Substitutions in a nanobody against Photosystem reaction center subunit H

The target is Photosystem reaction center subunit H from a Halobacteriales archaeon, possibly a single domain of it.

Target sequence: MTDILAQNLIEKGVMRNDGKEMGTLENITVDLQTGKLESIVVRPKEDIVQSDFEGYDKNSEGNFLVPVGLVESVTDNIMVKDIKELMS

Starting nanobody, numbered sequentially along the chain: EVQLVESGGGLVRAGGSLRLSCAASLRILRNPTISVGWFRQDPGKEREFVAAILWAIGIASYPDSVKGRFTISKDNARNAVYLQMNNLKPEDTAVYYCAVLPPRFARPDEKDYWGQGTQVTVSS

This is the structural model for those sequences.
Amino acid sequence: MTDILAQNLIEKGVMRNDGKEMGTLENITVDLQTGKLESIVVRPKEDIVQSDFEGYDKNSEGNFLVPVGLVESVTDNIMVKDIKELMS
Amino acid sequence: EVQLVESGGGLVRAGGSLRLSCAASLRILRNPTISVGWFRQDPGKEREFVAAILWAIGIASYPDSVKGRFTISKDNARNAVYLQMNNLKPEDTAVYYCAVLPPRFARPDEKDYWGQGTQVTVSS
């Protein structure tokens, strides 16, 4: 019972709203002064097409840093917007 | 719009534990980017971040000062957030506040909501 639920929480998938699979939720970042959520940290899927995900920042471990303003919905997966939508 | 009610504070000796609760009066927690956090403040000092949980997912973040000792959790059915504080130290003494926080760079009309606070006192 418990192990499967914990693993599902840890391994929540992250997809672009255009259907392109990005990876798996690894962590979050917060602003230490305000406590506000800044980004989700996404571990790239193994066969990722790099040109599909240009423009997102990466941390030193190679995980994407997706600003939370790009998170559109959370259902079975976390749905995120294209990075270009942040710059508009 | 949103009213936050903290409870569970009190006096405890060093090394002890307390569990704080925060209940919200409205269901504004549908936004997938809303976090709920705990903060603490001594008189005359700035508020210090203690813990946050991303409501939609349940993943949490902590500063190093409390990591391993404090745990934030949520209860969707009760629309509530908890802070379990273990191995308490005198320097953890403060008023603890619950907050519902839009993400960084949210629109100006997305407001922070703060509770009234609950006193935690850790005696040596």

All structures and binding effects here are computed rather than measured.

The first mutant is I57Q, in CDR2, where isoleucine touches the target's Leu25, Val74 and Ile78. Compared with the starting design, predicted binding is far weaker. The mutant cannot be placed reliably on the target, perhaps because a polar amide suits this hydrophobic patch poorly. The starting design remains the current lead.

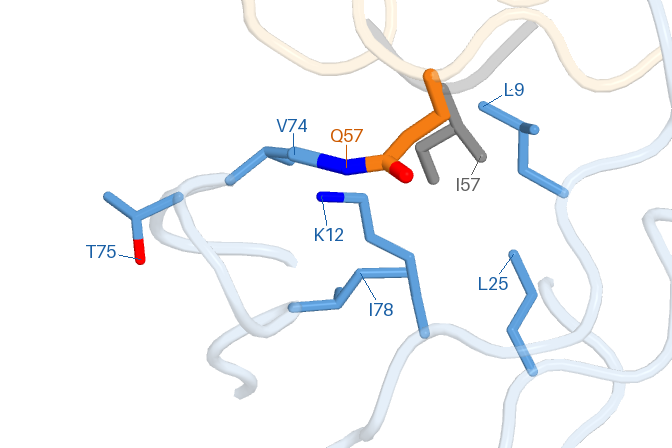
I57Q near the target's Leu25, Val74 and Ile78, with the old side chain gray, the new one orange and target residues blue. Only one of the repeated predictions is pictured each time, with dashes for its possible hydrogen bonds; some don't hold up in repeat predictions, and the text doesn't count them.

The next mutant combines S35H and R104K. Ser35 in CDR1 only grazes the target's Gly35 and Leu37, while Arg104 in CDR3 forms salt bridges to the target's Asp31 and Glu38 and a backbone hydrogen bond to Leu37. With both in place, the binder is predicted to outperform the current lead. His35 hydrogen-bonds to the target backbone at Gly35 and Leu37, and Lys104 preserves the arginine's interactions. The pose also shifts, so neither substitution can take sole credit. Both are carried forward.

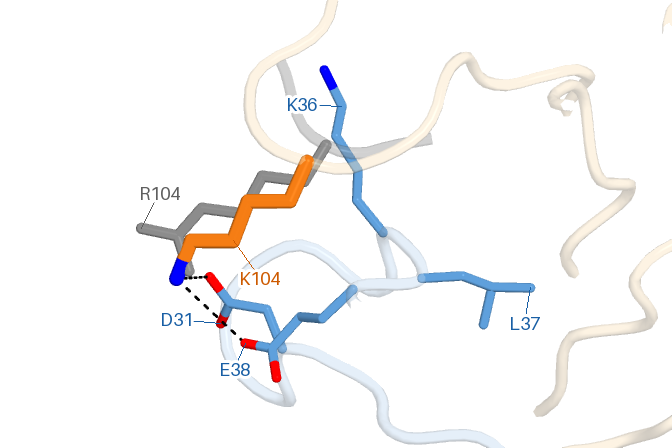
R104K with the target's Asp31, Lys36, Leu37 and Glu38.

S61F replaces a CDR2 serine lying against the target's Val30. The modelled association seems to deteriorate sharply. Phenylalanine reaches the target's Ala6, Ile28, Val30 and Leu37, but the binder's Ile59 loses touch with Asn27. The ring may displace its neighbors as it makes room for itself. Ser61 stays.

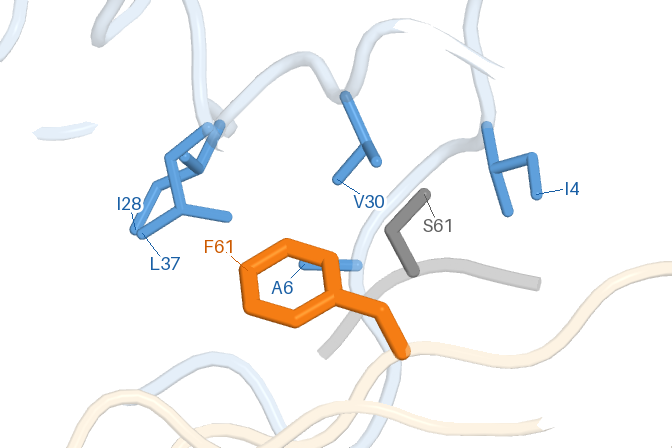
S61F with the target's Ala6, Ile28, Val30 and Leu37.

A56W changes a CDR2 alanine that rests on the target's Val74. In this mutant, predicted recognition of the target is far poorer. Tryptophan finds no partner beyond Val74, suggesting that the site has little use for extra bulk. Ala56 is kept.

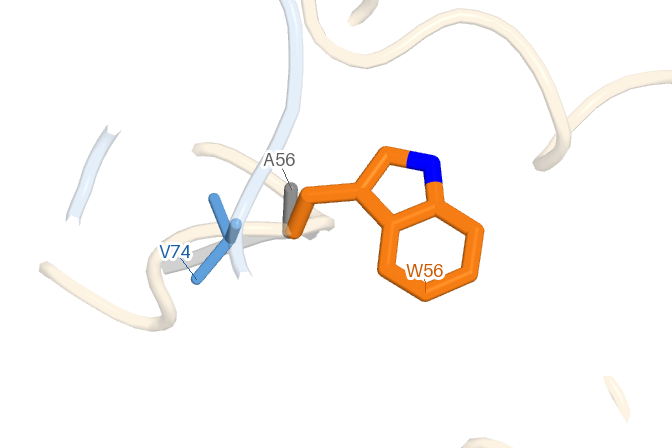
A56W beside the target's Val74.

H35I and L54F come together. His35 bonds to the target backbone at Gly35 and Leu37, and Leu54 in CDR2 contacts the target's Ile28, Leu37 and Val68. In the predictions, the pair appears to compromise binding severely. No dependable binding arrangement emerges. Isoleucine cannot make side-chain hydrogen bonds and phenylalanine may crowd the leucine's site, but their effects cannot be separated. Neither is adopted.

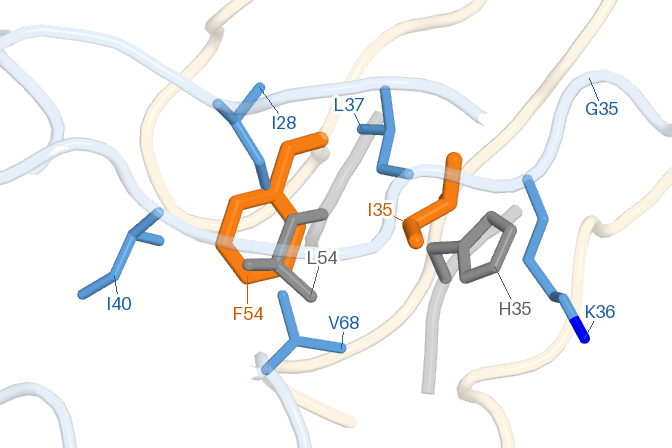
L54F and H35I with the target's Ile28, Gly35, Leu37 and Val68.

L101R alters a CDR3 leucine that only brushes the target's Thr34, Gly35 and Lys36. Against the current lead, predicted binding is stronger. Arginine hydrogen-bonds to the target's Thr34 backbone and lies along Lys36. Its long, polar-tipped side chain probably suits this loop well enough to offset the nearby positive charge. Elsewhere, the binder's Ala52 gains contact with Leu37, while His35 loses its bond to the target's Gly35. This mutant becomes the current lead.

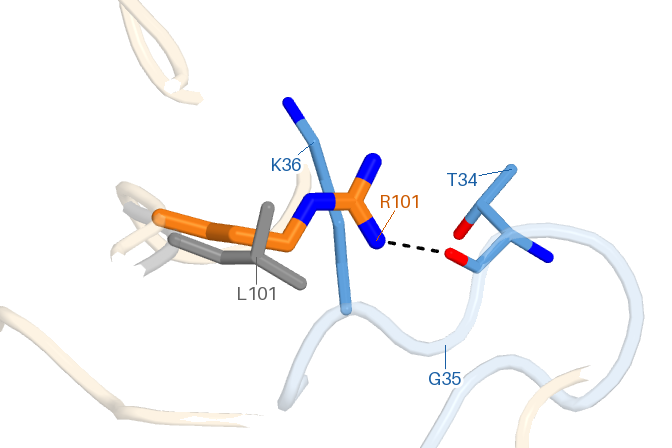
L101R with the target's Thr34, Gly35 and Lys36.

P103A removes a CDR3 proline that sits against the target's Val68. With alanine in place, the binder is expected to underperform the current lead. Val68 is still contacted, and the binder's Phe105 now meets Pro67 and Leu86, but Lys104 loses its salt bridge to the target's Asp31. Proline restricts the backbone and may hold the neighboring lysine in position, so the lead keeps it.

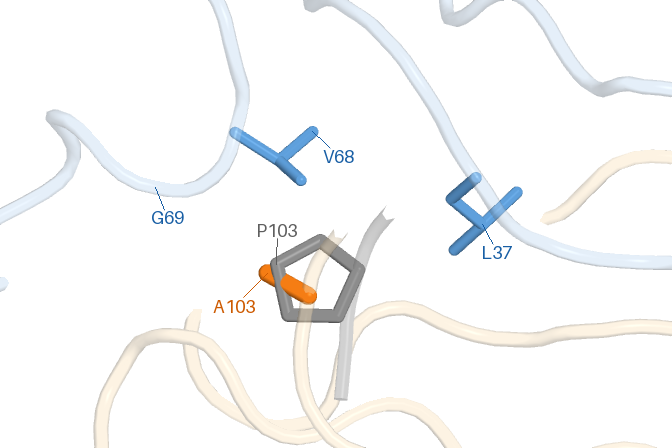
P103A with the target's Leu37, Val68 and Gly69.

T33V swaps a hydroxyl for a methyl in CDR1, where threonine touches the target's Val68 and Gly69. The predicted association seems to worsen greatly. Valine contacts Val68 and Val71 instead, and the binder's Pro32 loses Val71 and Glu72. Although other contacts form, the more hydrophobic residue may seat this loop less well. Thr33 is retained.

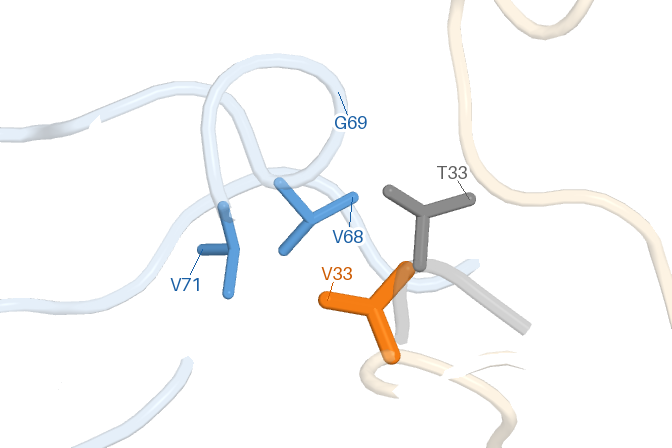
T33V with the target's Val68, Gly69 and Val71.

I59A shortens a CDR2 isoleucine spanning the target's Leu25, Asn27 and Ile28. Computed recognition is poorer in this mutant. Alanine reaches only Ile28, so the likely cost is lost coverage of this strand. The current lead stands.

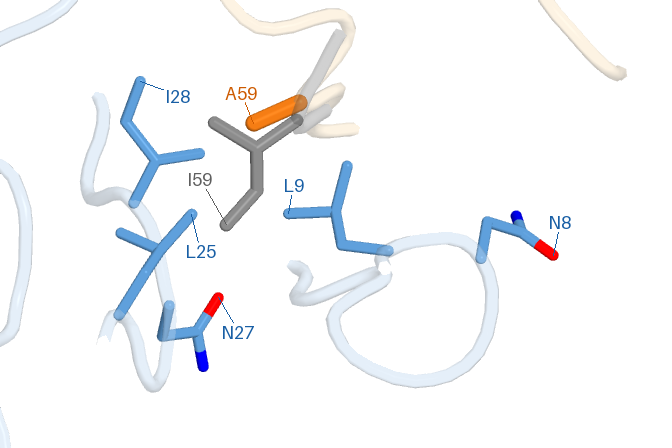
I59A with the target's Leu25, Asn27 and Ile28.

P103V puts a branched side chain where proline meets the target's Val68. In the model, it appears to impair binding heavily. Valine keeps that contact, but the binder's Thr33 loses Val68, Pro32 loses Val71 and Lys104 draws away from Asp31. The disturbance seems to spread from CDR3 into CDR1, and the substitution is dropped.

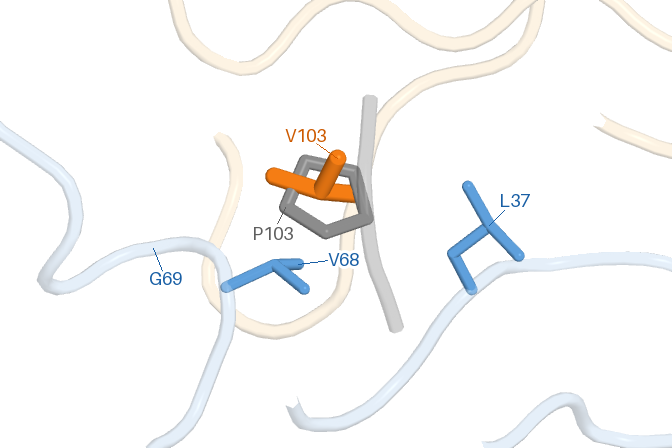
P103V with the target's Leu37, Val68 and Gly69.

P103L tries leucine at the same contact with the target's Val68. Relative to the current lead, predicted binding is much weaker. Leucine also touches Val68, yet the binder's Lys104 loses both its salt bridge to Asp31 and its backbone bond to Leu37. Every replacement loosens the lysine's hold, which suggests that proline matters for loop shape. Pro103 remains.

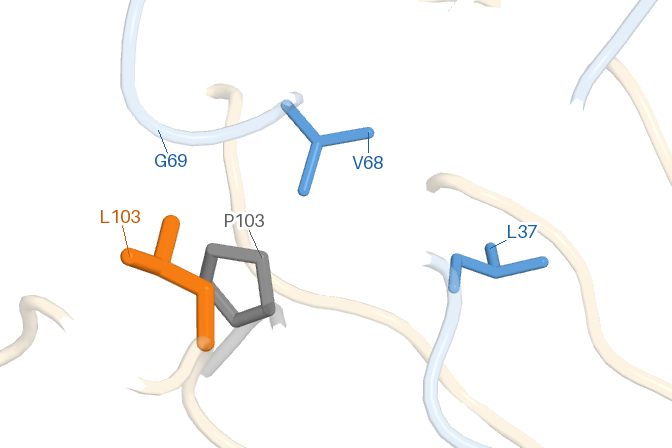
P103L with the target's Leu37, Val68 and Gly69.

R101N replaces the arginine that bonds to the target's Thr34 backbone and flanks Lys36. With asparagine in place, the binder is predicted to fall far short of the current lead. Its position on the target becomes uncertain. Asparagine can donate hydrogen bonds and removes the like charge, but may be too short to do the arginine's job. Arg101 stays.

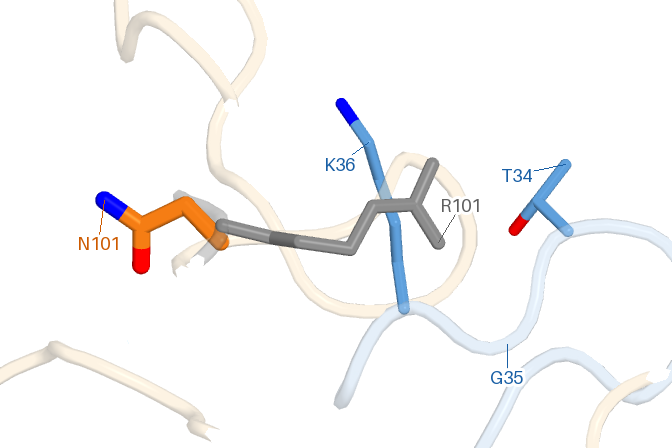
R101N, overlaid on the earlier design's pose, with the target's Thr34, Gly35 and Lys36.

I59L exchanges isoleucine for its isomer against the target's Leu25, Asn27 and Ile28. The computed association seems to deteriorate markedly. Leucine touches the same residues, so the contacts do not explain the result, though its different branching might affect the fit. Ile59 is kept.

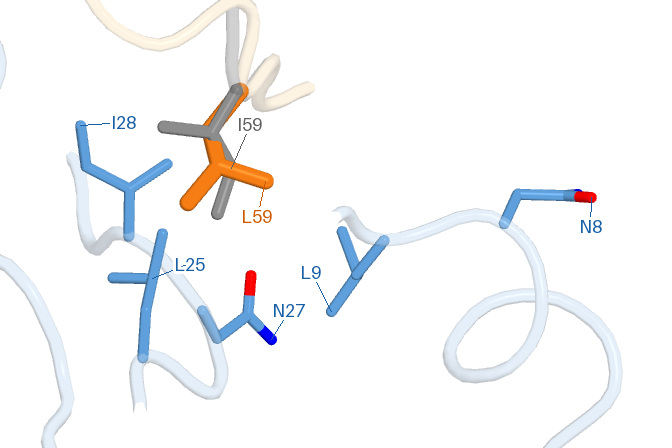
I59L with the target's Leu25, Asn27 and Ile28.

A56L enlarges the alanine facing the target's Val74. Modelled recognition in this mutant is much poorer. Like tryptophan, leucine gains no new partner. The contacts show no direct cause, but both results fit a space suited to a small residue. The lead is unchanged.

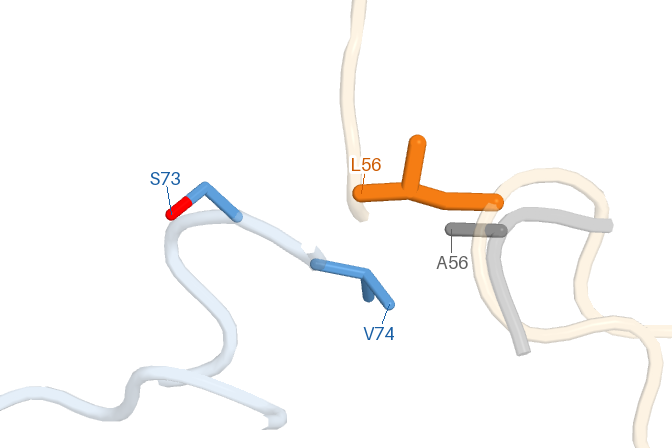
A56L with the target's Ser73 and Val74.

T33V and I59A are now combined, changing the threonine at the target's Val68 and Gly69 and the isoleucine over Leu25, Asn27 and Ile28. Together they appear to reduce predicted binding greatly. Val33 again trades Gly69 for Val71, and Ala59 retains only Ile28. The pose shifts, and the binder's Leu54 loses Leu37 and Val68. Each was unfavorable alone, and the pair is set aside too.

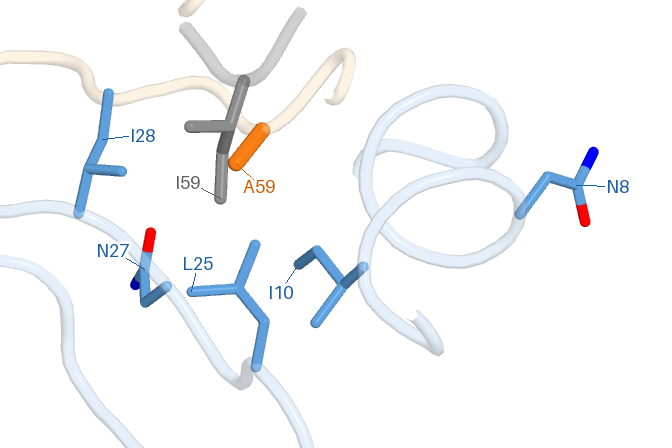
I59A in the double mutant, with the target's Leu25, Asn27 and Ile28.

P32M is paired with I53S. Pro32 in CDR1 lies along the target's Val71, Glu72 and Ser73, whereas Ile53 in CDR2 scarcely reaches Leu37. Compared with the current lead, expected binding is far weaker. The model gives no trustworthy placement. Losing proline could loosen CDR1, and losing isoleucine could disturb the nanobody's own packing, but either or both may be responsible. Neither is carried forward.

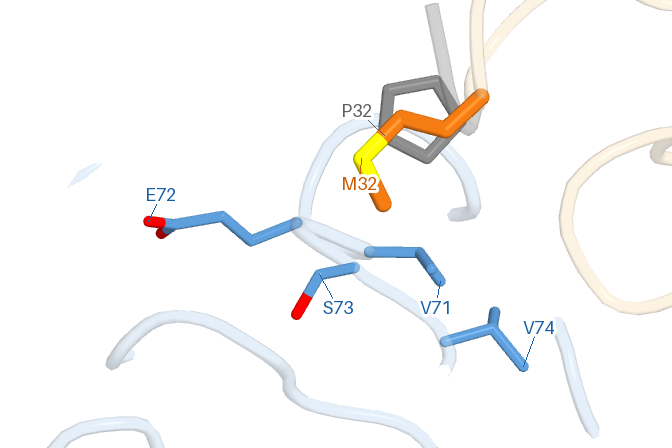
P32M with the target's Val71, Glu72, Ser73 and Val74.

H35S restores the original serine where histidine now contacts the target's Lys36 and Leu37. With serine in place, the binder is predicted to surpass the current lead. Ser35 touches only Leu37, so added contact is not the explanation. Histidine no longer makes its earlier hydrogen bonds in the lead, and a smaller residue may fit more easily once Arg101 is present. The reversion is adopted.

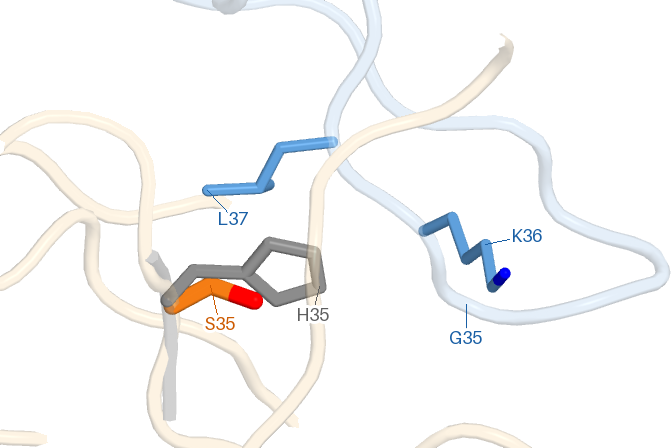
H35S with the target's Gly35, Lys36 and Leu37.

This mutant is the best design overall. It differs from the start only by L101R and R104K, and is predicted to bind far better, with a confidently modelled interface.

Final sequence: EVQLVESGGGLVRAGGSLRLSCAASLRILRNPTISVGWFRQDPGKEREFVAAILWAIGIASYPDSVKGRFTISKDNARNAVYLQMNNLKPEDTAVYYCAVRPPKFARPDEKDYWGQGTQVTVSS

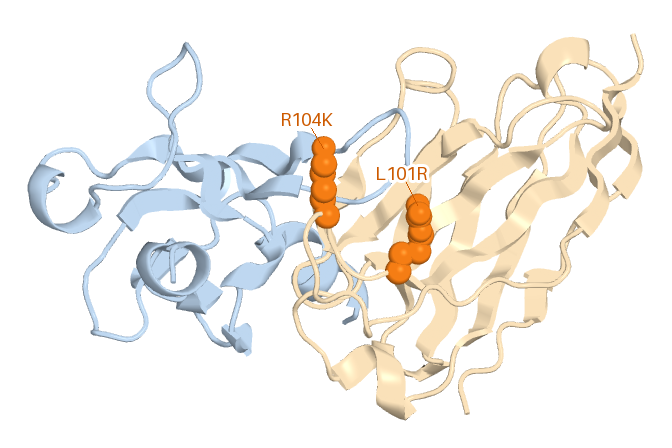
The final complex, with the target pale blue, the binder pale orange and side chains that differ from the start as orange spheres.

The predictions favor a binder that meets the target's loop from Asp31 through Leu37, and the adjoining Glu38, with charged and hydrogen-bonding groups. The binder's Arg101 reaches the Thr34 backbone, Asp112 pairs with Lys36, and Lys104 bridges Asp31 and Glu38 while bonding to the Leu37 backbone. Position 101 favors a long hydrogen-bond donor. Lysine serves at 104, though it is never compared with arginine in isolation, and proline at 103 appears to keep it aligned.

On the target's hydrophobic surface, the predictions favor closely fitting side chains. The binder's Ile59 covers Leu25, Asn27 and Ile28, Ile57 meets Ile78, and Leu54 lies among Ile28, Leu37 and Val68. The framework's Phe49 covers Val30, Leu32 and Gly35, while Pro32 and Thr33 in CDR1 follow the target's stretch from Val68 to Glu72.

Small residues are preferred at binder positions 35, 56 and 61. The predictions argue against adding bulk at 56 or 61, putting glutamine at 57, shortening the side chain at 59 or 101, or replacing Pro103. Even the conservative T33V and I59L carry large predicted costs, so similar size and chemistry do not guarantee a similar fit on this target.